Designing a Helical Minibinder Against a UvrD-Helicase Domain: A Study in Successive Mutations

The target is a UvrD-helicase domain-containing protein from Gammaproteobacteria, and the chain used here may be only one domain of it. Helicases of this family use ATP to drive the unwinding of DNA.

Target sequence: TSQGGMWVGTFHGLAHRLLRAHHMDANLPQDFQILDSEDQLRLLKRLIKAMNLDETQWPPRQAMWYINGQKDEGLRPHHIQSFGNPVEQTWQNVYKAYQEACDRAGLVDFAELLLRAHELWL

Starting binder, a minibinder of 71 residues: NRAREVVDILFEMAAYQAGESLDLARRAVKVIVRIVKLSPRLSRSDRTFYKRKLRKNFGTLFPDLVALLDQ

A model of the two together, with the target as the first chain:
Amino acid sequence: TSQGGMWVGTFHGLAHRLLRAHHMDANLPQDFQILDSEDQLRLLKRLIKAMNLDETQWPPRQAMWYINGQKDEGLRPHHIQSFGNPVEQTWQNVYKAYQEACDRAGLVDFAELLLRAHELWL
Amino acid sequence: NRAREVVDILFEMAAYQAGESLDLARRAVKVIVRIVKLSPRLSRSDRTFYKRKLRKNFGTLFPDLVALLDQ
């Protein structure tokens, strides 16, 4: 629980080994960082605010669950169809913006790590 | 070979997360199950080995996921 520094180092090492095993790291900055759930939530809170979305109506934790759920099912933003559903479209937009921010900053959340492994083996 | 290396790393991550976060452990095990069932890069003997390992290490914790190996 309070093993943040040791946990981060061990998890970071495992994540690096996974991402490099099959050249998954080719599209990442040299100093990519693993984004834990707390940091994921903080980033989503900032993005939702920046997108002028009301946090009461669009809770960052729900965004986190949506994004993690989509990645767990193998779905990137461009795989998602939201015709006629403005709620789904909003979450898709949040997911897209979130992933773009992660890509720019070299951040890899746990679901992204698993999604990249999943994409390699399917 | 690289196929075994990736699966071994995923097992290490799942085992580590089982002590820290059952949600993350579950999500890692789900990916392992999919790879073991579906990947063309694993030999028959590797599949047998990893199915056995999944049942042994995660059959009690995630019986629903391990049950998918028989489908």
């Amino acid at each position: 629980t309070s093993q943040g520094g040791m946990w981060v180092g061990t998890f970071h090492g495992l994540a690096h080994r996974l991402l490099r095993a099959h050249h998954m790291d080719a599209n990442l900055p040299q100093d990519f960082q693993i984004l834990d759930s707390e940091d994921q939530l903080r980033l989503l809170k900032r993005l939702i605010k920046a997108m002028n979305l009301d946090e009461t109506q669009w809770p960052p934790r729900q965004a986190m669950w949506y994004i993690n759920g989509q990645k767990d099912e193998g779905l990137r933003p461009h795989h998602i169809q939201s015709f006629g559903n403005p709620v789904e479209q909003t979450w898709q937009n949040v997911y897209k913006a979130y992933q773009e921010a992660c890509d720019r900053a070299g951040l890899v959340d746990f679901a992204e790590l698993l999604l990249r492994a999943h994409e390699l083996w399917l | 070979n690289r196929a075994r290396e990736v699966v071994d790393i995923l097992f290490e991550m799942a085992a580590y997360q089982a002590g820290e976060s059952l949600d993350l452990a579950r999500r890692a095990v789900k990916v392992i199950v999919r790879i073991v069932k579906l990947s063309p890069r694993l030999s028959r003997s590797d599949r047998t080995f990893y199915k056995r390992k999944l049942r042994k290490n995660f059959g009690t914790l995630f019986p629903d996921l391990v049950a998918l190996l028989d489908q």

Everything said here about structure and binding is a computed prediction; none of it has been measured in a laboratory.

The site on the target is built mainly from helices. One carries F11, L14, R17 and L18, and another carries F110, L113, L114 and W121. Together they offer a largely nonpolar surface with a positive charge at R17. To one side lie the acidic residues D72 and E73, and near the edge is the loop residue H22. The starting binder covers this surface with two helices. From helix 1, V6, I9 and M13 rest against the nonpolar residues, while E12 forms a salt bridge with R17. From helix 2, R27 and R34 face the acidic pair, and V31, I35 and L38 add nonpolar contacts. Each variant below is compared with the baseline, the best design at that point, and its mutations are kept only if it replaces that baseline.

1. The first variant carries two mutations in helix 1, L10D and E12R. In the baseline, L10 lies lightly against the target's L18 and L114, while E12 packs against L14 and forms a salt bridge with R17. Together, L10D and E12R appear detrimental to binding in the prediction, and the baseline keeps L10 and E12. The model does not place either new side chain reliably, so no new contacts can be read. A likely reason is charge: R12 would face the like-charged R17, and D10 would bring a charge to a nonpolar area. The two effects cannot be separated here.

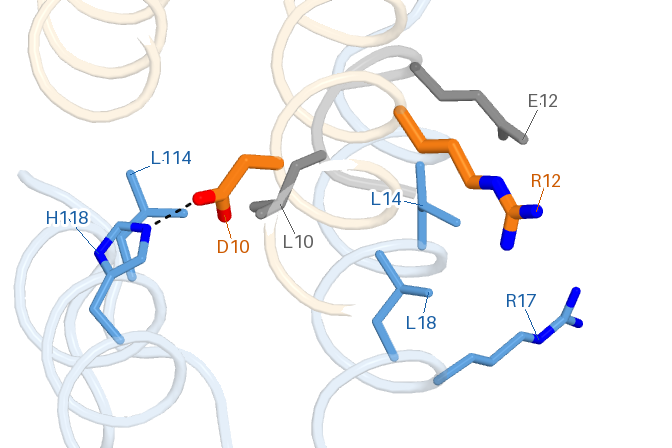
Close-up of L10D and E12R, with the old side chains in gray, the new ones in orange and target residues including L14, R17, L18 and L114 in blue. In every panel, a dashed line is a polar contact in that particular model; the text counts only contacts that most of the models share.

2. The next variant carries M13E, also in helix 1. M13 sits among the target's F11, L14, F110 and L113, an entirely nonpolar group. Adding M13E to the binder should make binding weaker, according to the prediction, and M13 stays in the baseline. The position of E13 is too uncertain for its contacts to be described. The probable cause is polarity: a charged side chain gains little from nonpolar neighbors and must give up water to sit among them.

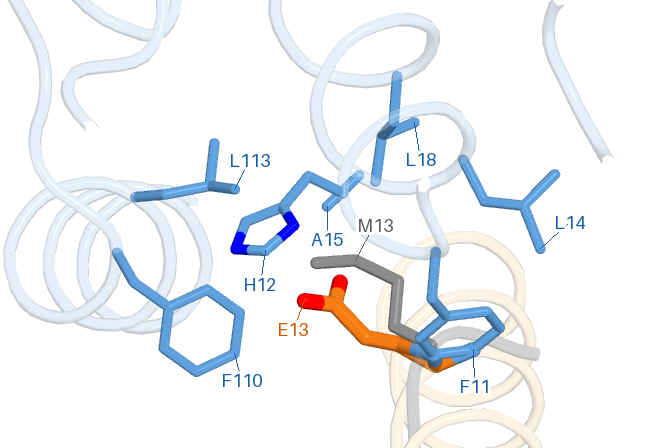
Close-up of M13E beside target residues F11, L14, F110 and L113.

3. S21E falls in the loop between the binder's two helices. S21 has no lasting contact with the target. According to the structural model, S21E increases binding to the target, and E21 enters the baseline. The new side chain makes only a slight contact with the target's S37. That is too little to account for the gain, and the contacts offer no fuller explanation.

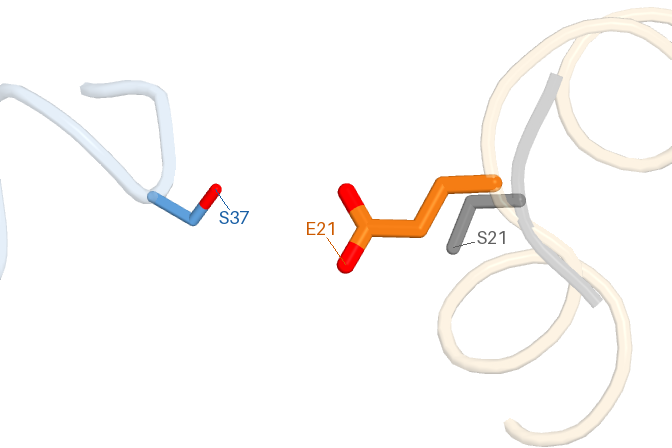
Close-up of S21E with target residue S37.

4. This variant joins two mutations in helix 2, R34A and L38M. The side chain of R34 hydrogen-bonds to the backbone of the target's D72, and L38 packs against L122. Set against the baseline, the pair is predicted to be far worse, so R34 and L38 remain. Neither A34 nor M38 has a dependable modelled position. Alanine cannot supply the hydrogen bond or the positive charge that arginine offers beside D72 and E73, which may explain much of the loss. Still, the variant does not show how much L38M contributes.

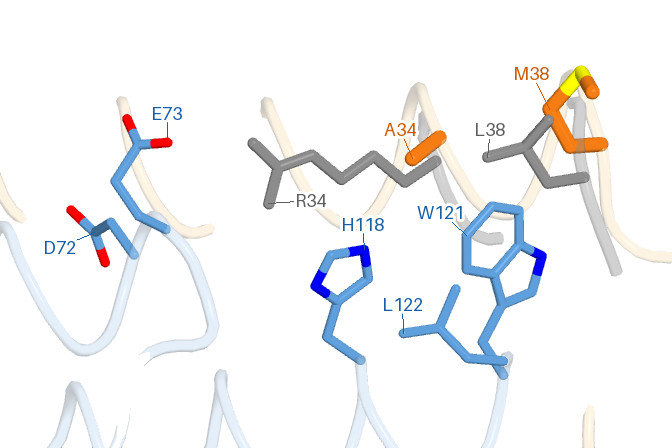
Close-up of R34A and L38M near target residues D72, E73, W121 and L122.

5. R27T changes another arginine of helix 2. R27 forms a salt bridge with the target's D72 and also lies against the ring of F110. The R27T substitution is predicted to reduce affinity for the target, and R27 is retained. The model gives no trustworthy placement for T27. Threonine is uncharged and much shorter, so it cannot form the salt bridge, and this is the likeliest reason for the loss.

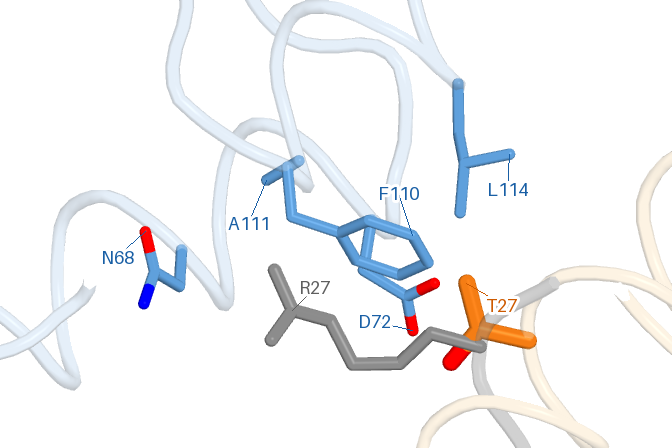
Close-up of R27T with target residues including N68, D72 and F110.

6. V31L is a small change within helix 2, from one nonpolar side chain to a slightly larger one. V31 packs against the target's L114. V31L appears strongly beneficial to binding in the prediction, and L31 joins the baseline. L31 keeps the contact with L114 and adds one with H118, while the binder's I35 now also meets L122. The longer side chain probably covers more of this surface.

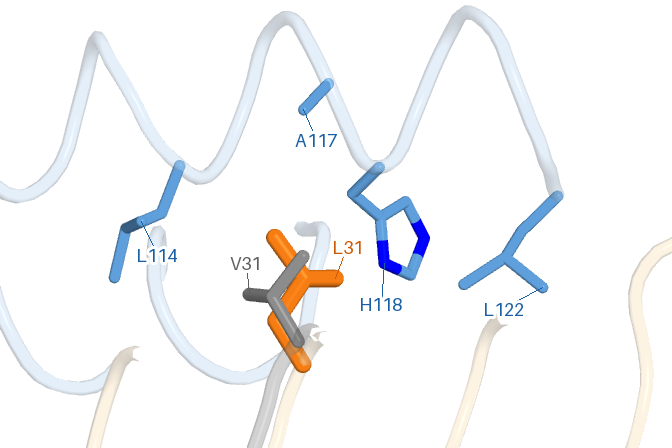
Close-up of V31L with target residues L114, A117, H118 and L122.

7. R41L is in the loop that follows helix 2. The side chain of R41 hydrogen-bonds to the backbone of the target's L120, and it also packs against L120 and W121. Adding R41L to the binder should make binding no different, by the prediction, so the baseline keeps R41. L41 retains the contact with W121 but loses the hydrogen bond and the contact with L120. Nonpolar contact with the large tryptophan may be enough to offset those losses.

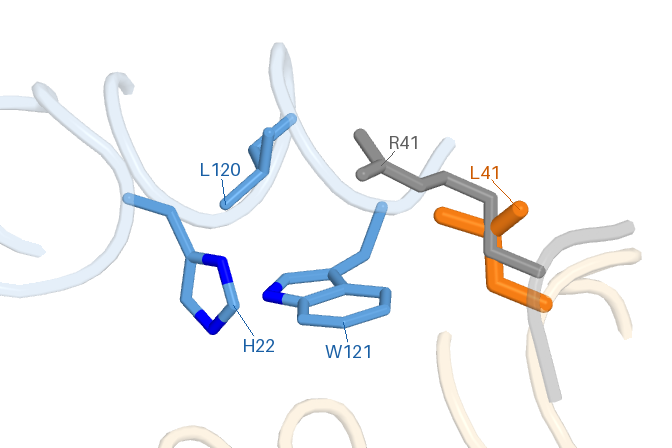
Close-up of R41L with target residues H22, L120 and W121.

8. Here R41L returns together with E12D in helix 1. E12 packs against the target's L14 and pairs with R17, while R41 has the contacts with L120 and W121 just described. According to the structural model, the combination leaves binding to the target unaffected, and neither mutation is carried forward. D12 still touches L14 but no longer forms the salt bridge, and L41 again packs against W121. Aspartate is shorter than glutamate but keeps the negative charge, which may still suit the neighborhood of R17.

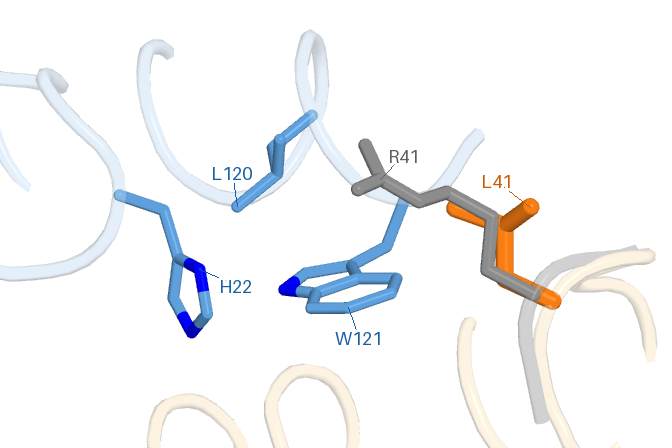
Close-up of R41L, from the variant that also carries E12D, with target residues H22, L120 and W121.

9. L24N puts a polar side chain near the start of helix 2. L24 packs against the target's W7 and F110. Measured against the baseline, L24N is predicted to be equivalent, and L24 stays. N24 still meets F110 but not W7. Elsewhere, M13 reaches A15, E21 hydrogen-bonds to S37 and R27 touches N68, while R2 loses a backbone hydrogen bond to H22 and L10 loses its contact with A117. These gains and losses may roughly cancel.

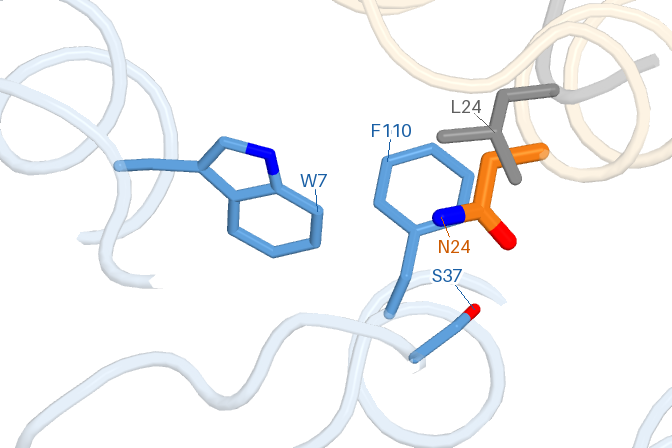
Close-up of L24N with target residues W7, S37 and F110.

10. E12L tests the E12 position by itself. The baseline glutamate, in helix 1, packs against the target's L14 and forms the salt bridge with R17. The E12L substitution is predicted to reduce affinity for the target, so E12 remains. L12 still packs against L14, but the salt bridge is gone. The nonpolar contact therefore does not seem to be enough. The likely reason is the missing negative charge near R17, a charge that aspartate preserved in the earlier variant.

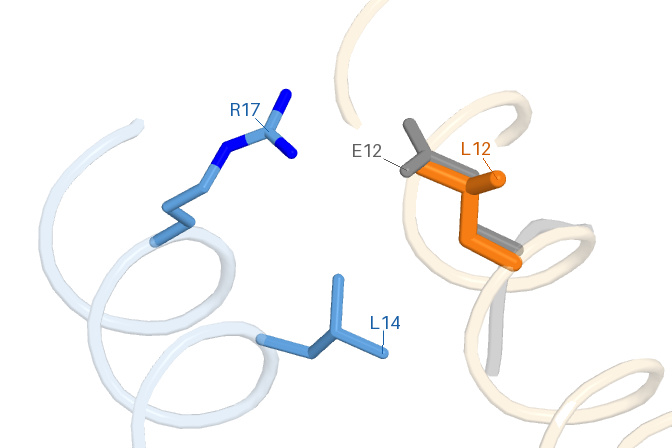
Close-up of E12L with target residues L14 and R17.

11. R41Q is another mutation of the loop after helix 2. As before, the side chain of R41 hydrogen-bonds to the backbone of the target's L120 and packs against L120 and W121. R41Q appears inconsequential for binding in the prediction, and R41 is kept. Q41 preserves the hydrogen bond and the contact with W121, losing only the packing against L120. Glutamine is polar but uncharged, so a positive charge does not seem to be essential here.

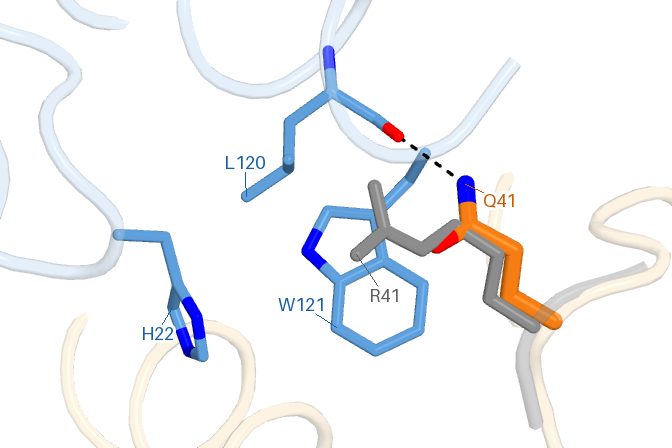
Close-up of R41Q with target residues H22, L120 and W121.

12. This variant combines A3M, near the start of helix 1, with K30R in helix 2. A3 packs against the target's W121, and K30 forms a salt bridge with E73. Adding A3M and K30R to the binder should make binding tighter, according to the prediction, and both enter the baseline. M3 now packs against H22, L120 and W121, and its backbone hydrogen-bonds to H22. R30 keeps the salt bridge with E73, and its side chain adds a hydrogen bond to the backbone of D72. Greater nonpolar reach and an added polar contact are both plausible reasons, but their shares are unknown.

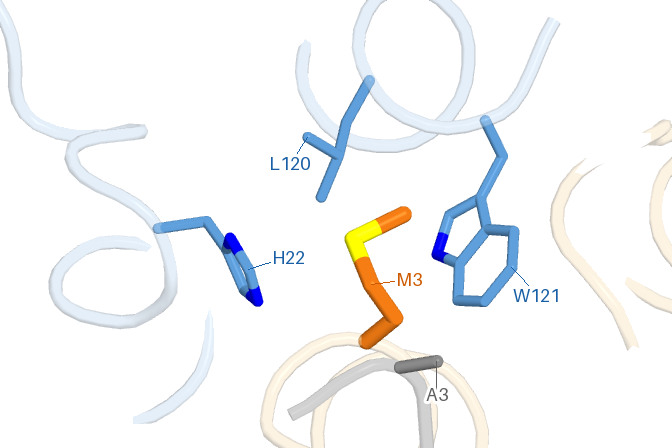
Close-up of A3M with target residues H22, L120 and W121.

13. V6L in helix 1 and I35L in helix 2 each exchange one nonpolar side chain for another. V6 touches the target's L18, M24, L120 and W121, and I35 touches W121 and L122. According to the structural model, the pair greatly decreases binding to the target, and V6 and I35 stay. L6 now meets L18 and H22, with a backbone hydrogen bond to H22, while L35 keeps only W121. L24 gains W7, but M3 loses its contacts with H22 and L120 and its backbone hydrogen bond to H22. Side-chain size and shape probably matter here, not just nonpolar character, though the two mutations cannot be judged separately.

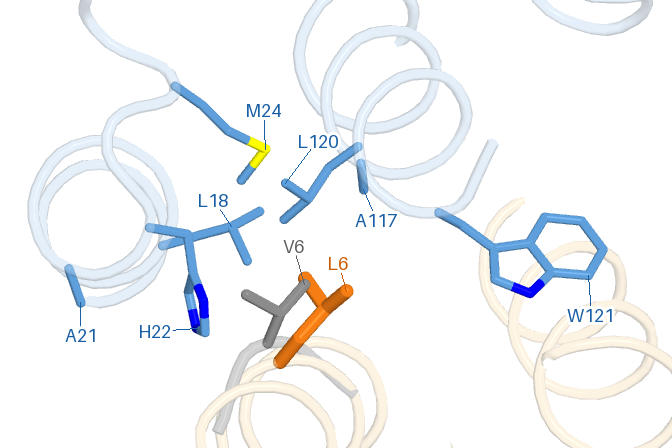
Close-up of V6L, from the variant that also carries I35L, with target residues including L18, H22, M24, L120 and W121.

14. L24Y brings an aromatic ring to the start of helix 2. L24 packs against the target's F110. In comparison with the baseline, L24Y is predicted to be worse, and L24 is retained. Y24 still packs against F110, and E5 of the binder gains a contact with A21. The contacts therefore do not explain the loss. Tyrosine's greater bulk may fit poorly here, but that remains a guess.

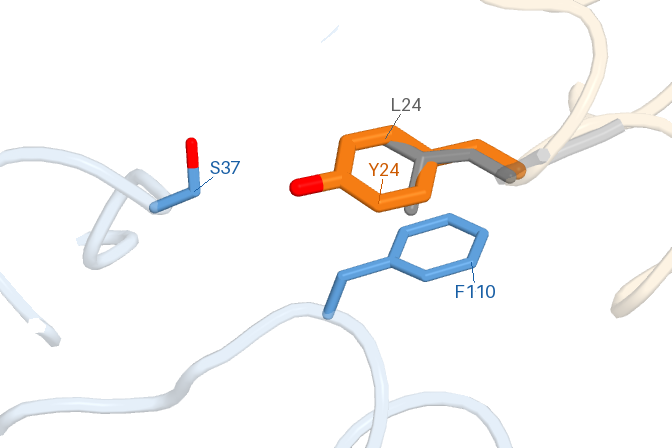
Close-up of L24Y with target residues S37 and F110.

15. R4I in helix 1 is paired with R41M in the loop after helix 2. R4 makes only a light contact with the target's W121, while R41 packs against W121 and its side chain hydrogen-bonds to the backbone of L120. The combined R4I and R41M substitution is predicted to enhance affinity for the target, and both mutations are carried forward. I4 and M41 now pack against W121. The backbone of M3 gains a hydrogen bond to W121, while R2 and M3 lose their backbone hydrogen bonds to H22, and V6 loses its contact with W121. More nonpolar contact with the tryptophan is a reasonable explanation, but the gain belongs to the pair.

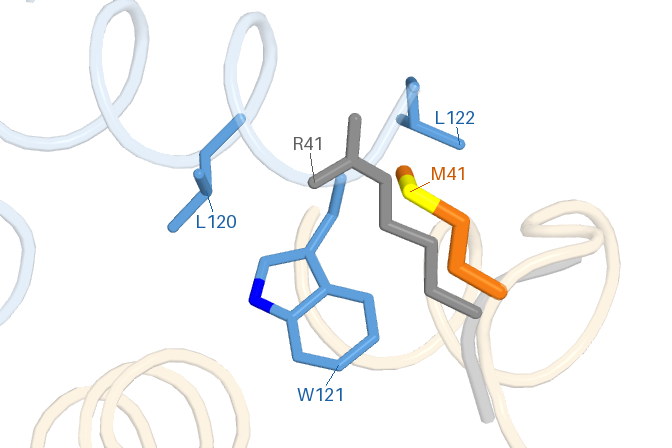
Close-up of R41M, from the variant that also carries R4I, with target residues L120, W121 and L122.

16. L31V shortens a nonpolar side chain in helix 2. In the current baseline, L31 packs against the target's L114 and H118. L31V appears strongly detrimental to binding in the prediction, so L31 stays. V31 keeps L114 but not H118. Other contacts disappear too: the M3 backbone hydrogen bond to W121, I4 against W121, and I35 against L122. The smaller side chain probably leaves part of the surface uncovered, in keeping with the earlier V31L result.

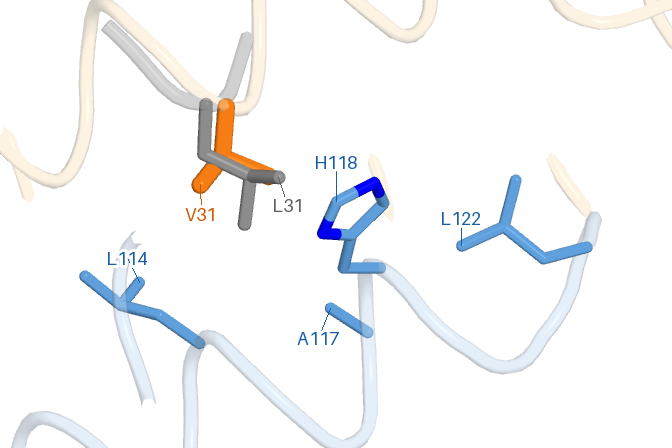
Close-up of L31V with target residues L114, A117, H118 and L122.

17. R34M replaces a charged side chain of helix 2 with a nonpolar one of considerable length. In this baseline, R34 makes only light contact with the target's D72, E73, H118 and L122. Adding R34M to the binder should make binding much weaker, according to the prediction, and R34 is kept. M34 touches W121 slightly, while M3 loses its contacts with H22 and L120 and its backbone hydrogen bond to W121. Loss of positive charge near D72 and E73 is a likely contributor, although such light contacts do not fully explain so large a drop.

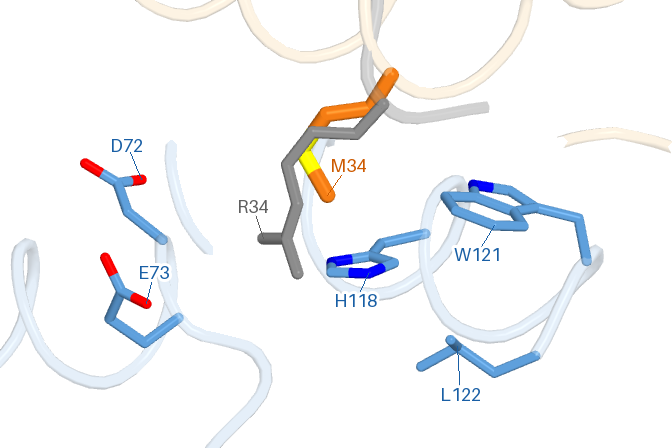
Close-up of R34M with target residues D72, E73, H118, W121 and L122.

The best design overall is the baseline that stands after these variants. It carries A3M, R4I, S21E, K30R, V31L and R41M, and it is predicted to bind far better than the starting binder. Its modelled interface is confident.

Final binder: NRMIEVVDILFEMAAYQAGEELDLARRAVRLIVRIVKLSPMLSRSDRTFYKRKLRKNFGTLFPDLVALLDQ

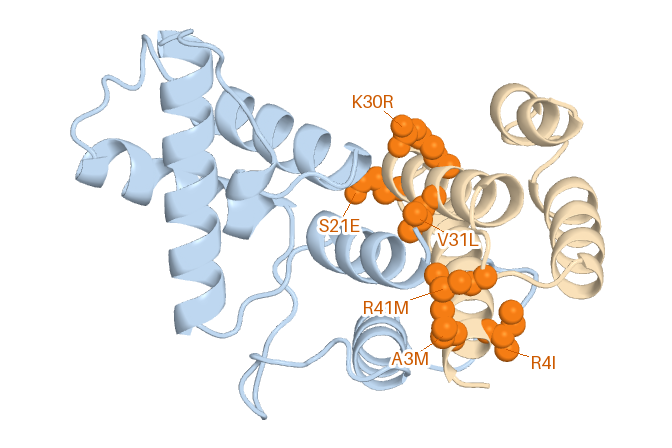
The whole final complex, with the target in pale blue, the binder in pale orange and the side chains that differ from the start shown as orange spheres.

What this target wants from a binder, as far as the predictions go, is a nonpolar core with well-placed charges around it. At position 31 they favor leucine over valine, a preference seen in both directions, with L114 and H118 as its partners. Position 13 should stay nonpolar, since glutamate is disfavored among F11, L14 and L113. Positions 6 and 35 appear sensitive to side-chain shape, but they were changed only together.

The charges need matching. Near R17, position 12 favors a negative side chain: leucine is predicted to be worse, and aspartate was neutral when paired with R41L. Facing D72 and E73, arginine is favored at positions 27 and 34. Arginine at 30 also suits this acidic patch, though its benefit was never separated from that of A3M.

Around W121, nonpolar side chains at positions 3, 4 and 41 fit the predicted gains, but each gain came with a partner mutation. Position 41 is tolerant, as leucine and glutamine alone change little. Position 24 accepts asparagine but not tyrosine, and glutamate at 21 helps for reasons the contacts leave open. The predictions advise against placing a charge in the nonpolar core, removing the arginines that face the acidic patch, or trimming the leucine at position 31.